# A nanobody against a ribonuclease P protein, one mutant at a time

A phenylalanine near the end of a helix is the only aromatic residue in this site on the ribonuclease P protein component from Bacteroidales. Around it lie a cysteine, an aspartate, a glycine-rich loop and several basic side chains. The structures here are computer models, so every effect on binding is a prediction.

Target: MPASNKLSFRKEERLCSRKLIDKLFCGGVSRSMTAFPLRAIYLLIEEGTGGGKVQVLVSVPKKQLKLAVKRNRVKRQVREAYRRNKQILFDKLTPQKQLLIAFIWIDNQLHDSTNVQSKVVNLLNRIAERL

Starting nanobody: QVQLQESGGGLVQAGGSLRLSCAASGGTSSIDAMGWFRQAPGKEREFVAASVWSTGSTYYADSVRGRFTISRDNAKNTVYLEMNSLKPEDTAVYYCAALGKRDYYDYGPWENAFWGQGTQVTVSS

Modelled complex:
Amino acid sequence: MPASNKLSFRKEERLCSRKLIDKLFCGGVSRSMTAFPLRAIYLLIEEGTGGGKVQVLVSVPKKQLKLAVKRNRVKRQVREAYRRNKQILFDKLTPQKQLLIAFIWIDNQLHDSTNVQSKVVNLLNRIAERL
Amino acid sequence: QVQLQESGGGLVQAGGSLRLSCAASGGTSSIDAMGWFRQAPGKEREFVAASVWSTGSTYYADSVRGRFTISRDNAKNTVYLEMNSLKPEDTAVYYCAALGKRDYYDYGPWENAFWGQGTQVTVSS
Repeated sequence: MPASNKLSFRKEERLCSRKLIDKLFCGGVSRSMTAFPLRAIYLLIEEGTGGGKVQVLVSVPKKQLKLAVKRNRVKRQVREAYRRNKQILFDKLTPQKQLLIAFIWIDNQLHDSTNVQSKVVNLLNRIAERL
Repeated sequence: QVQLQESGGGLVQAGGSLRLSCAASGGTSSIDAMGWFRQAPGKEREFVAASVWSTGSTYYADSVRGRFTISRDNAKNTVYLEMNSLKPEDTAVYYCAALGKRDYYDYGPWENAFWGQGTQVTVSS
């Protein structure tokens, strides 16, 4: 077990590949689940070229939060919660699989970091049960 | 502002073929993906196929893979669905959908799409 709480959220763990984002959002095979104020869209794929075992995108739409400072705060909260708890997923992934996740904020208000972490953990556990 | 018009639906015998077309017009958005969904009576609308223009990728529902082919006209905002080996369970209203080039992570899959009015496909036994 890692002895420190410093778990990186490295560049390869960020979902940036346009082809993979297309697959996640346009490919028709993604699964969805909600833990208000978050929605997760996820897809398990065979190990591909490039990128980490889990790649994550965090979306906070302008229609929900108009101010960029608020959107950036939410993005940091969700990424921090993921970073601290991502081992939940890695314990369940086989060497042959990669996982794509998008977290989408679906409320027009901020939530405190404890609530955000609780909901991220909820989603990660539920995704892990399906791996 | 984006308007989608489906055509090519109709009645066909099982084992037959149909070709659906969907032409996009109007609006200011740049379309980057188009797809087909279908809805049978009493069922929820389900994904059939999609084409992403910027990457060239195509996607199919398992129930139609190998029987249906999506294609596009590169010079126009038009997508086609060639449906072969049709079965009675393919009977549905087929809807065309279009996604503009946007920050993909602002919405769920196809939730901010433009939709056509649908075209009926009926496959008799």

Numbering runs sequentially along each chain, without an antibody scheme. Substitutions are always in the binder, and each mutant is compared with the best design so far, called the reference.

## Mutant 1

Q: In CDR3, Tyr105 touches the target's Leu57 and makes a backbone hydrogen bond with Ser59, while Asp106 meets Pro61. What do tyrosine 105 to serine and aspartate 106 to tryptophan do to binding?

A: They greatly impair predicted binding. Ser105 shifts to the target's Pro61, losing both earlier contacts, and Trp106 meets Lys63. Serine may be too small to replace the ring, though either substitution could be responsible.

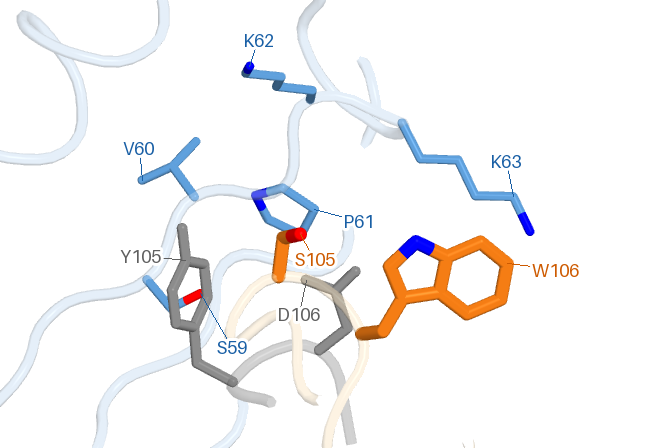
Tyrosine 105 to serine and aspartate 106 to tryptophan near the target's Ser59, Pro61 and Lys63, with old side chains gray, new ones orange and target residues blue. Throughout, dashed lines are the polar contacts of just the one model drawn; some don't hold up in repeat predictions, and the text doesn't count them.

## Mutant 2

Q: CDR3's Pro109 rests against the target's Phe25 and Ile41, and Glu111 forms a salt bridge with Arg39. Is proline 109 to valine with glutamate 111 to tryptophan a gain, a loss or neutral?

A: A large predicted loss. The binder cannot be placed reliably, so its new contacts are unknown. Removing a rigid proline and a charge pair together may unsettle the loop.

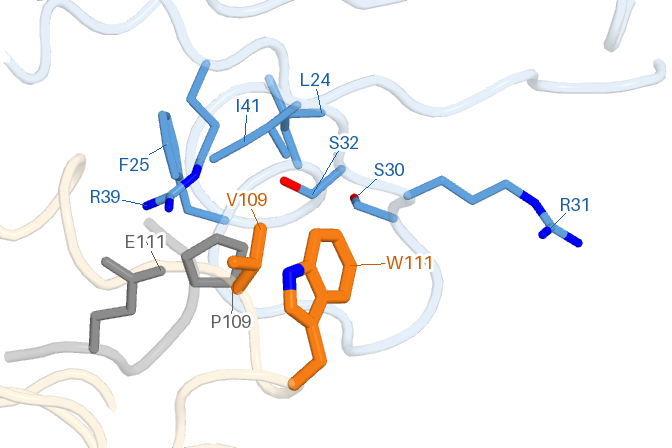
Proline 109 to valine and glutamate 111 to tryptophan, with the target's Phe25, Arg39 and Ile41.

## Mutant 3

Q: In CDR3, Leu99 grazes the target's Cys26 and Tyr107 lies along Lys63. How do leucine 99 to asparagine and tyrosine 107 to tryptophan affect affinity?

A: Predicted affinity decreases sharply. With no trustworthy model of the complex, contacts cannot explain why.

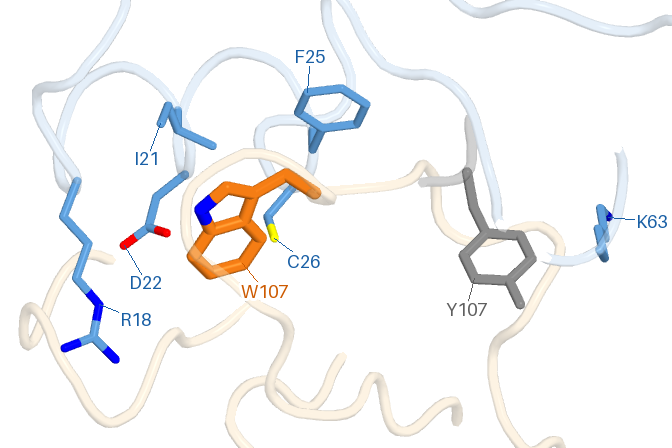
Tyrosine 107 to tryptophan, overlaid on the earlier pose, with the target's Phe25, Cys26 and Lys63.

## Mutant 4

Q: CDR2's Tyr59 covers the target's Lys23 and Gly27, while Tyr105 sits by Leu57 and Ser59. Is tyrosine 59 to alanine with tyrosine 105 to tryptophan an upgrade or a downgrade?

A: A steep predicted downgrade, and the binder's placement is again uncertain. Alanine removes a broad contact surface and tryptophan adds bulk; either might be costly.

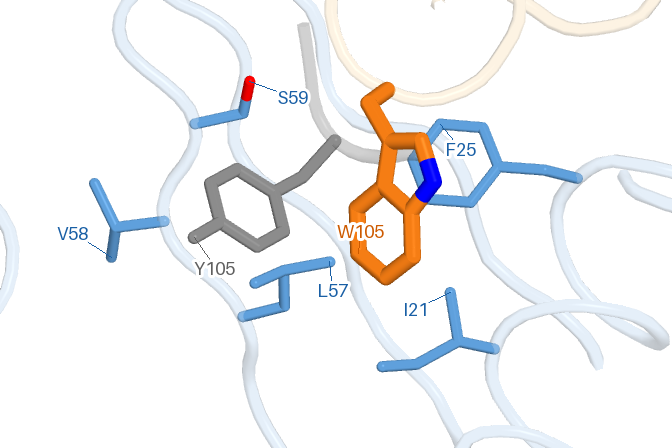
Tyrosine 105 to tryptophan, with the target's Phe25, Leu57 and Ser59.

## Mutant 5

Q: Asp106 touches the target's Pro61, and Pro109 its Phe25 and Ile41. Do aspartate 106 to tyrosine and proline 109 to lysine make the binder less effective?

A: Yes, it is predicted to bind far less effectively. Tyr106 keeps the Pro61 contact. Lys109 still touches the target's Ile41 but leaves Phe25 for Ser30, hydrogen-bonding to its backbone. That may be a poor trade, although the two substitutions cannot be separated.

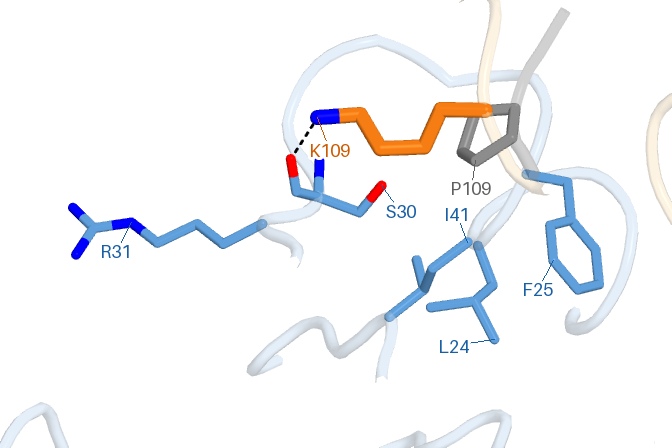
Proline 109 to lysine, with the target's Phe25, Ser30 and Ile41.

## Mutant 6

Q: CDR1's Asp32 only brushes the target's Arg18. CDR3's Tyr104 hydrogen-bonds to the target's Asp22 and touches Phe25 and Cys26. With aspartate 32 to tyrosine and tyrosine 104 to methionine, does binding match, exceed or fall short of the reference?

A: Predicted binding exceeds it, and this mutant becomes the reference. Tyr32 takes over the Asp22 hydrogen bond and lies against Asp22 and Cys26, while Met104 keeps Phe25. The binder's Ala33 and Tyr105 gain contacts with Cys26 and Phe25 respectively, though its Thr55 loses a hydrogen bond to Asp22. The pair probably covers the helix more snugly, but neither earns the credit alone.

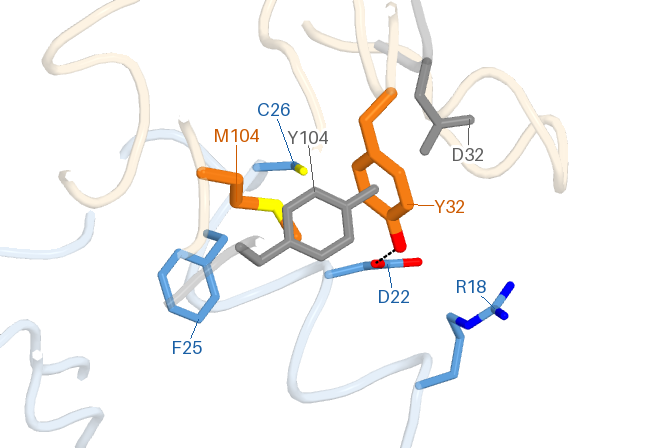
Aspartate 32 to tyrosine and tyrosine 104 to methionine, with the target's Asp22, Phe25 and Cys26.

## Mutant 7

Q: Tyr32 now engages the target's Asp22 and Cys26. What does tyrosine 32 to lysine do to binding?

A: It impairs predicted binding. Although lysine could in principle pair with Asp22, it finds no lasting contact. The position seems to suit a hydrogen-bonding ring better than a flexible, charged chain.

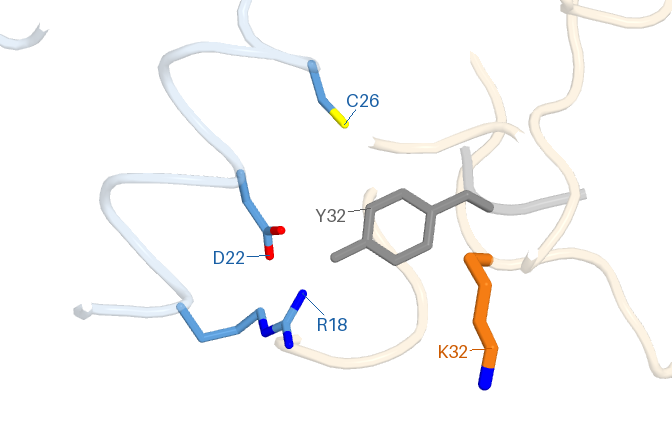
Tyrosine 32 to lysine, with the target's Arg18, Asp22 and Cys26.

## Mutant 8

Q: In the reference, Tyr105 touches the target's Ile21 and Phe25 and bonds with Ser59. Tyr107 hydrogen-bonds to the target's Lys63 and, through backbone, to Arg39. Is tyrosine 105 to phenylalanine with tyrosine 107 to aspartate a gain, a loss or neutral?

A: A predicted loss. Phe105 keeps the hydrophobic contacts but not the Ser59 bond. Asp107 holds nothing steadily despite its basic neighbours, perhaps because it is too short. Either change could account for the decline.

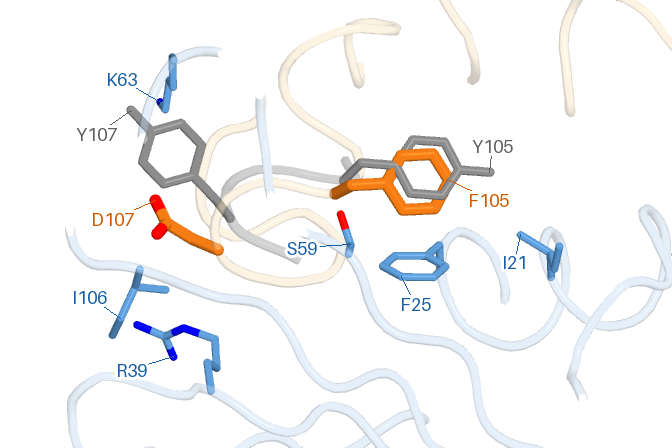
Tyrosine 105 to phenylalanine and tyrosine 107 to aspartate, with the target's Phe25, Arg39, Ser59 and Lys63.

## Mutant 9

Q: Tyr59 spans the target's Asp22, Lys23 and Gly27. How does tyrosine 59 to asparagine affect affinity?

A: Predicted affinity drops steeply. Asn59 reaches only Gly27, and the binder's Tyr105 loses the target's Ile21 and Ser59. New polar contacts elsewhere, including a salt bridge from Asp106 to the target's Lys63, do not compensate. The broad ring probably steadies the whole interface.

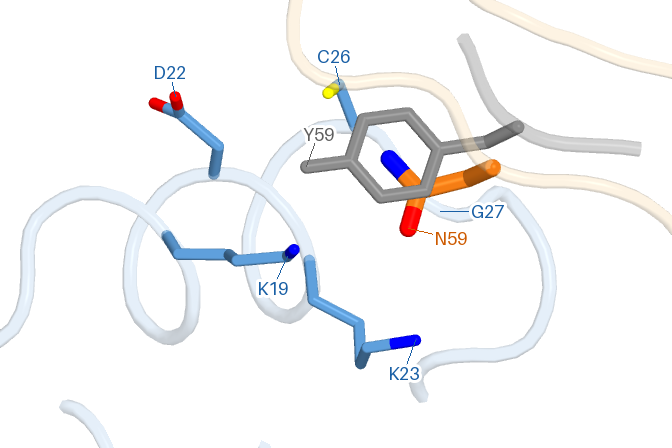
Tyrosine 59 to asparagine, with the target's Asp22, Lys23 and Gly27.

## Mutant 10

Q: Asp106 sits against the target's Pro61 and Lys63. Is aspartate 106 to threonine an upgrade or a downgrade?

A: A predicted upgrade, and it becomes the reference. Thr106 touches only Pro61, so no added contact explains the gain. A small, neutral side chain may be easier to tuck against proline than a carboxylate, which prefers water.

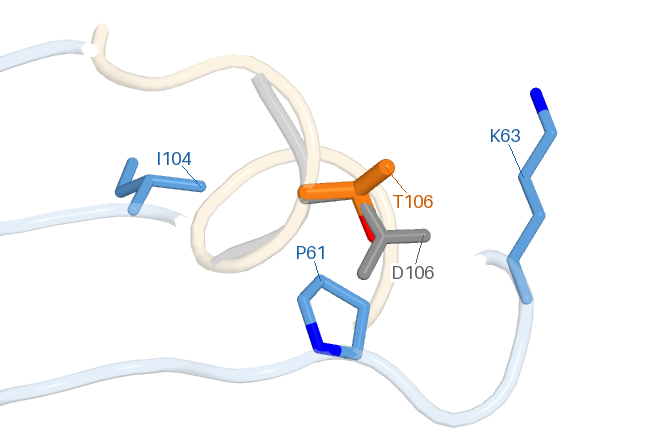
Aspartate 106 to threonine, with the target's Pro61 and Lys63.

## Mutant 11

Q: Thr106 rests on the target's Pro61. Does threonine 106 to leucine make the binder less effective?

A: Yes, predicted binding is weaker. Leu106 touches both Pro61 and Lys63, and the binder's Glu111 regains its salt bridge with the target's Arg39. However, Tyr105 loses its backbone bond with the target's Ser59, suggesting that the extra bulk nudges the loop.

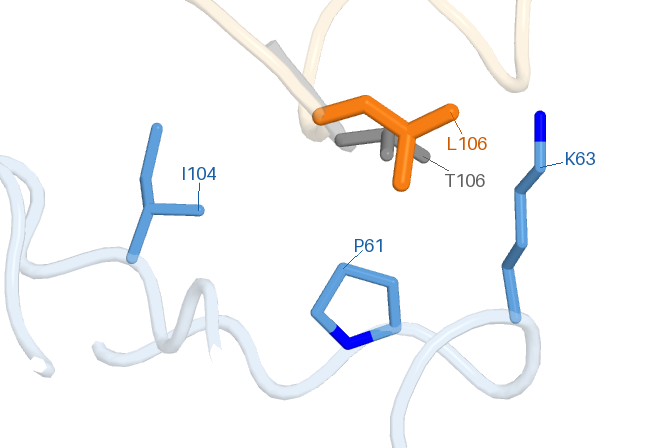
Threonine 106 to leucine, with the target's Pro61 and Lys63.

## Mutant 12

Q: Tyr107 hydrogen-bonds with the target's Arg39 and Lys63. With tyrosine 107 to arginine, does binding match, exceed or fall short of the reference?

A: It is predicted to fall short. Both bonds disappear, and Arg107 brings its positive charge close to Arg39. Lost bonding and repulsion likely outweigh a new hydrogen bond from Tyr32 to the target's Arg18 and the return of the Glu111 salt bridge.

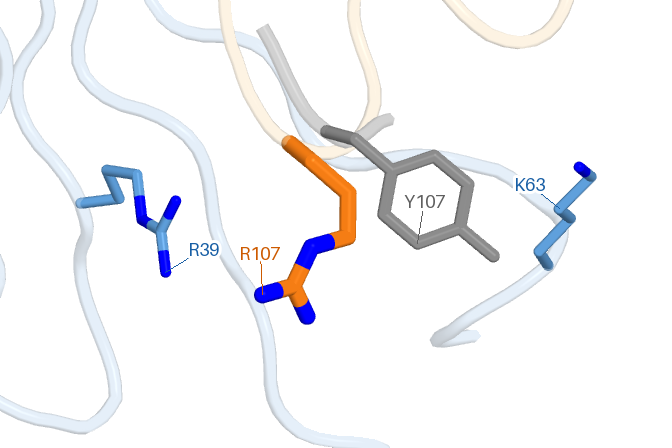
Tyrosine 107 to arginine, with the target's Arg39 and Lys63.

## Mutant 13

Q: Pro109 contacts the target's Phe25 and Ile41. What does proline 109 to valine do to binding on its own?

A: It severely impairs predicted binding. Val109 keeps Ile41 but loses Phe25, and the bond between Tyr105 and the target's Ser59 goes too. Since valine is similar in size and also nonpolar, proline's ring shape and backbone rigidity are probably what count.

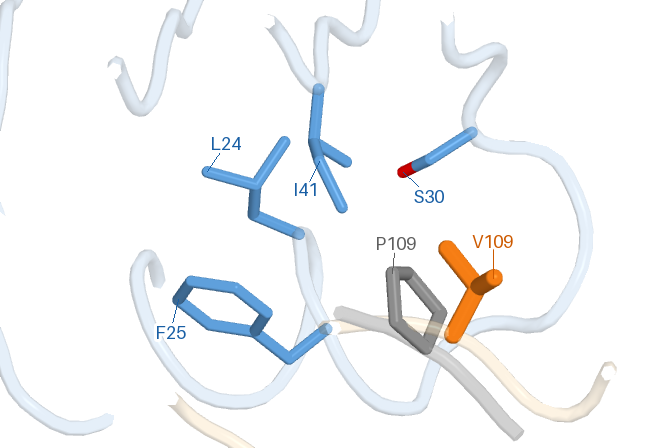
Proline 109 to valine, with the target's Phe25 and Ile41.

## Mutant 14

Q: Tyr59 covers the target's Asp22, Lys23 and Gly27, and Thr106 meets Pro61. Is tyrosine 59 to glutamine with threonine 106 to isoleucine a gain, a loss or neutral?

A: A large predicted loss. Gln59 keeps Lys23 and Gly27 and hydrogen-bonds to the Asp22 backbone, but Ile106 leaves Pro61 and only skims the target. Tyr105 again loses the target's Ser59. Both substitutions resemble earlier setbacks, so both may contribute.

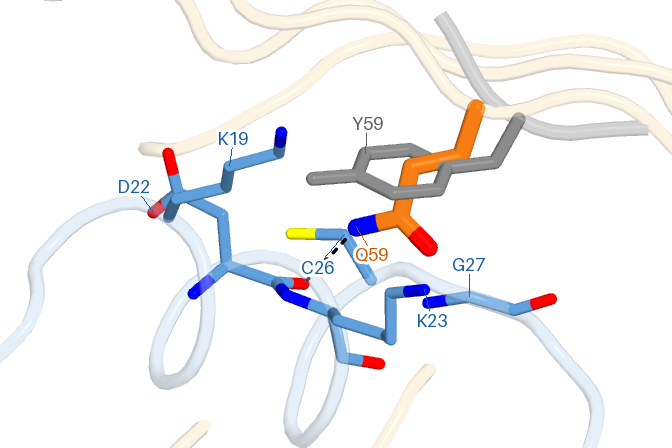
Tyrosine 59 to glutamine, with the target's Asp22, Lys23 and Gly27.

## Mutant 15

Q: CDR2's Thr55 touches the target's Arg18, and Pro109 its Phe25 and Ile41. How do threonine 55 to phenylalanine and proline 109 to methionine affect affinity?

A: Predicted affinity decreases. Phe55 stays against Arg18, but the binder's Ser54 loses its hydrogen bond there. Met109 keeps Ile41 and trades Phe25 for the target's Ser30, as lysine did. Either disruption could be the cause.

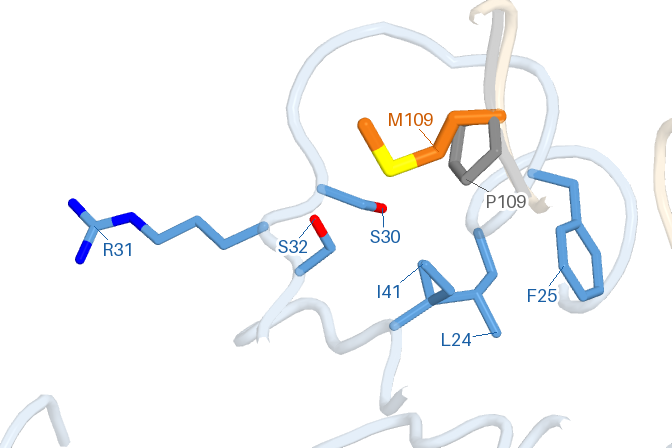
Proline 109 to methionine, with the target's Phe25, Ser30 and Ile41.

## The final design

The best design is mutant 10, carrying aspartate 32 to tyrosine, tyrosine 104 to methionine and aspartate 106 to threonine. Its interface is modelled confidently, and it is predicted to bind far better than the starting nanobody.

Final nanobody: QVQLQESGGGLVQAGGSLRLSCAASGGTSSIYAMGWFRQAPGKEREFVAASVWSTGSTYYADSVRGRFTISRDNAKNTVYLEMNSLKPEDTAVYYCAALGKRDMYTYGPWENAFWGQGTQVTVSS

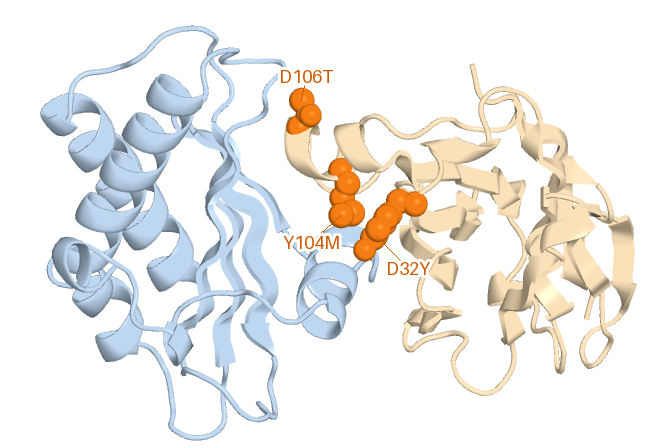
The final complex, with the target pale blue, the binder pale orange and the substituted side chains as orange spheres.

## What this target wants

The predictions favor close coverage of the target's helix. Tyrosine suits binder position 32, against Asp22 and Cys26, and position 59, across Asp22, Lys23 and Gly27. The target's Phe25 is surrounded by the binder's Met104, Tyr105 and Pro109, and every mutant lacking that proline fares worse. The binder's Phe47, Val52, Ser54 and Trp110 add contacts but are never varied.

Toward the target's Pro61 and Lys63, the models prefer small, neutral threonine at binder position 106 and hydrogen-bonding tyrosine at 107, with the backbone bond between Tyr105 and the target's Ser59 intact.

They disfavor smaller side chains at binder position 59, lysine at 32, bulk at 106 and positive charge at 107. An extra salt bridge is no guarantee: the one from Glu111 to the target's Arg39 appears in several poorer mutants and is absent from the final design.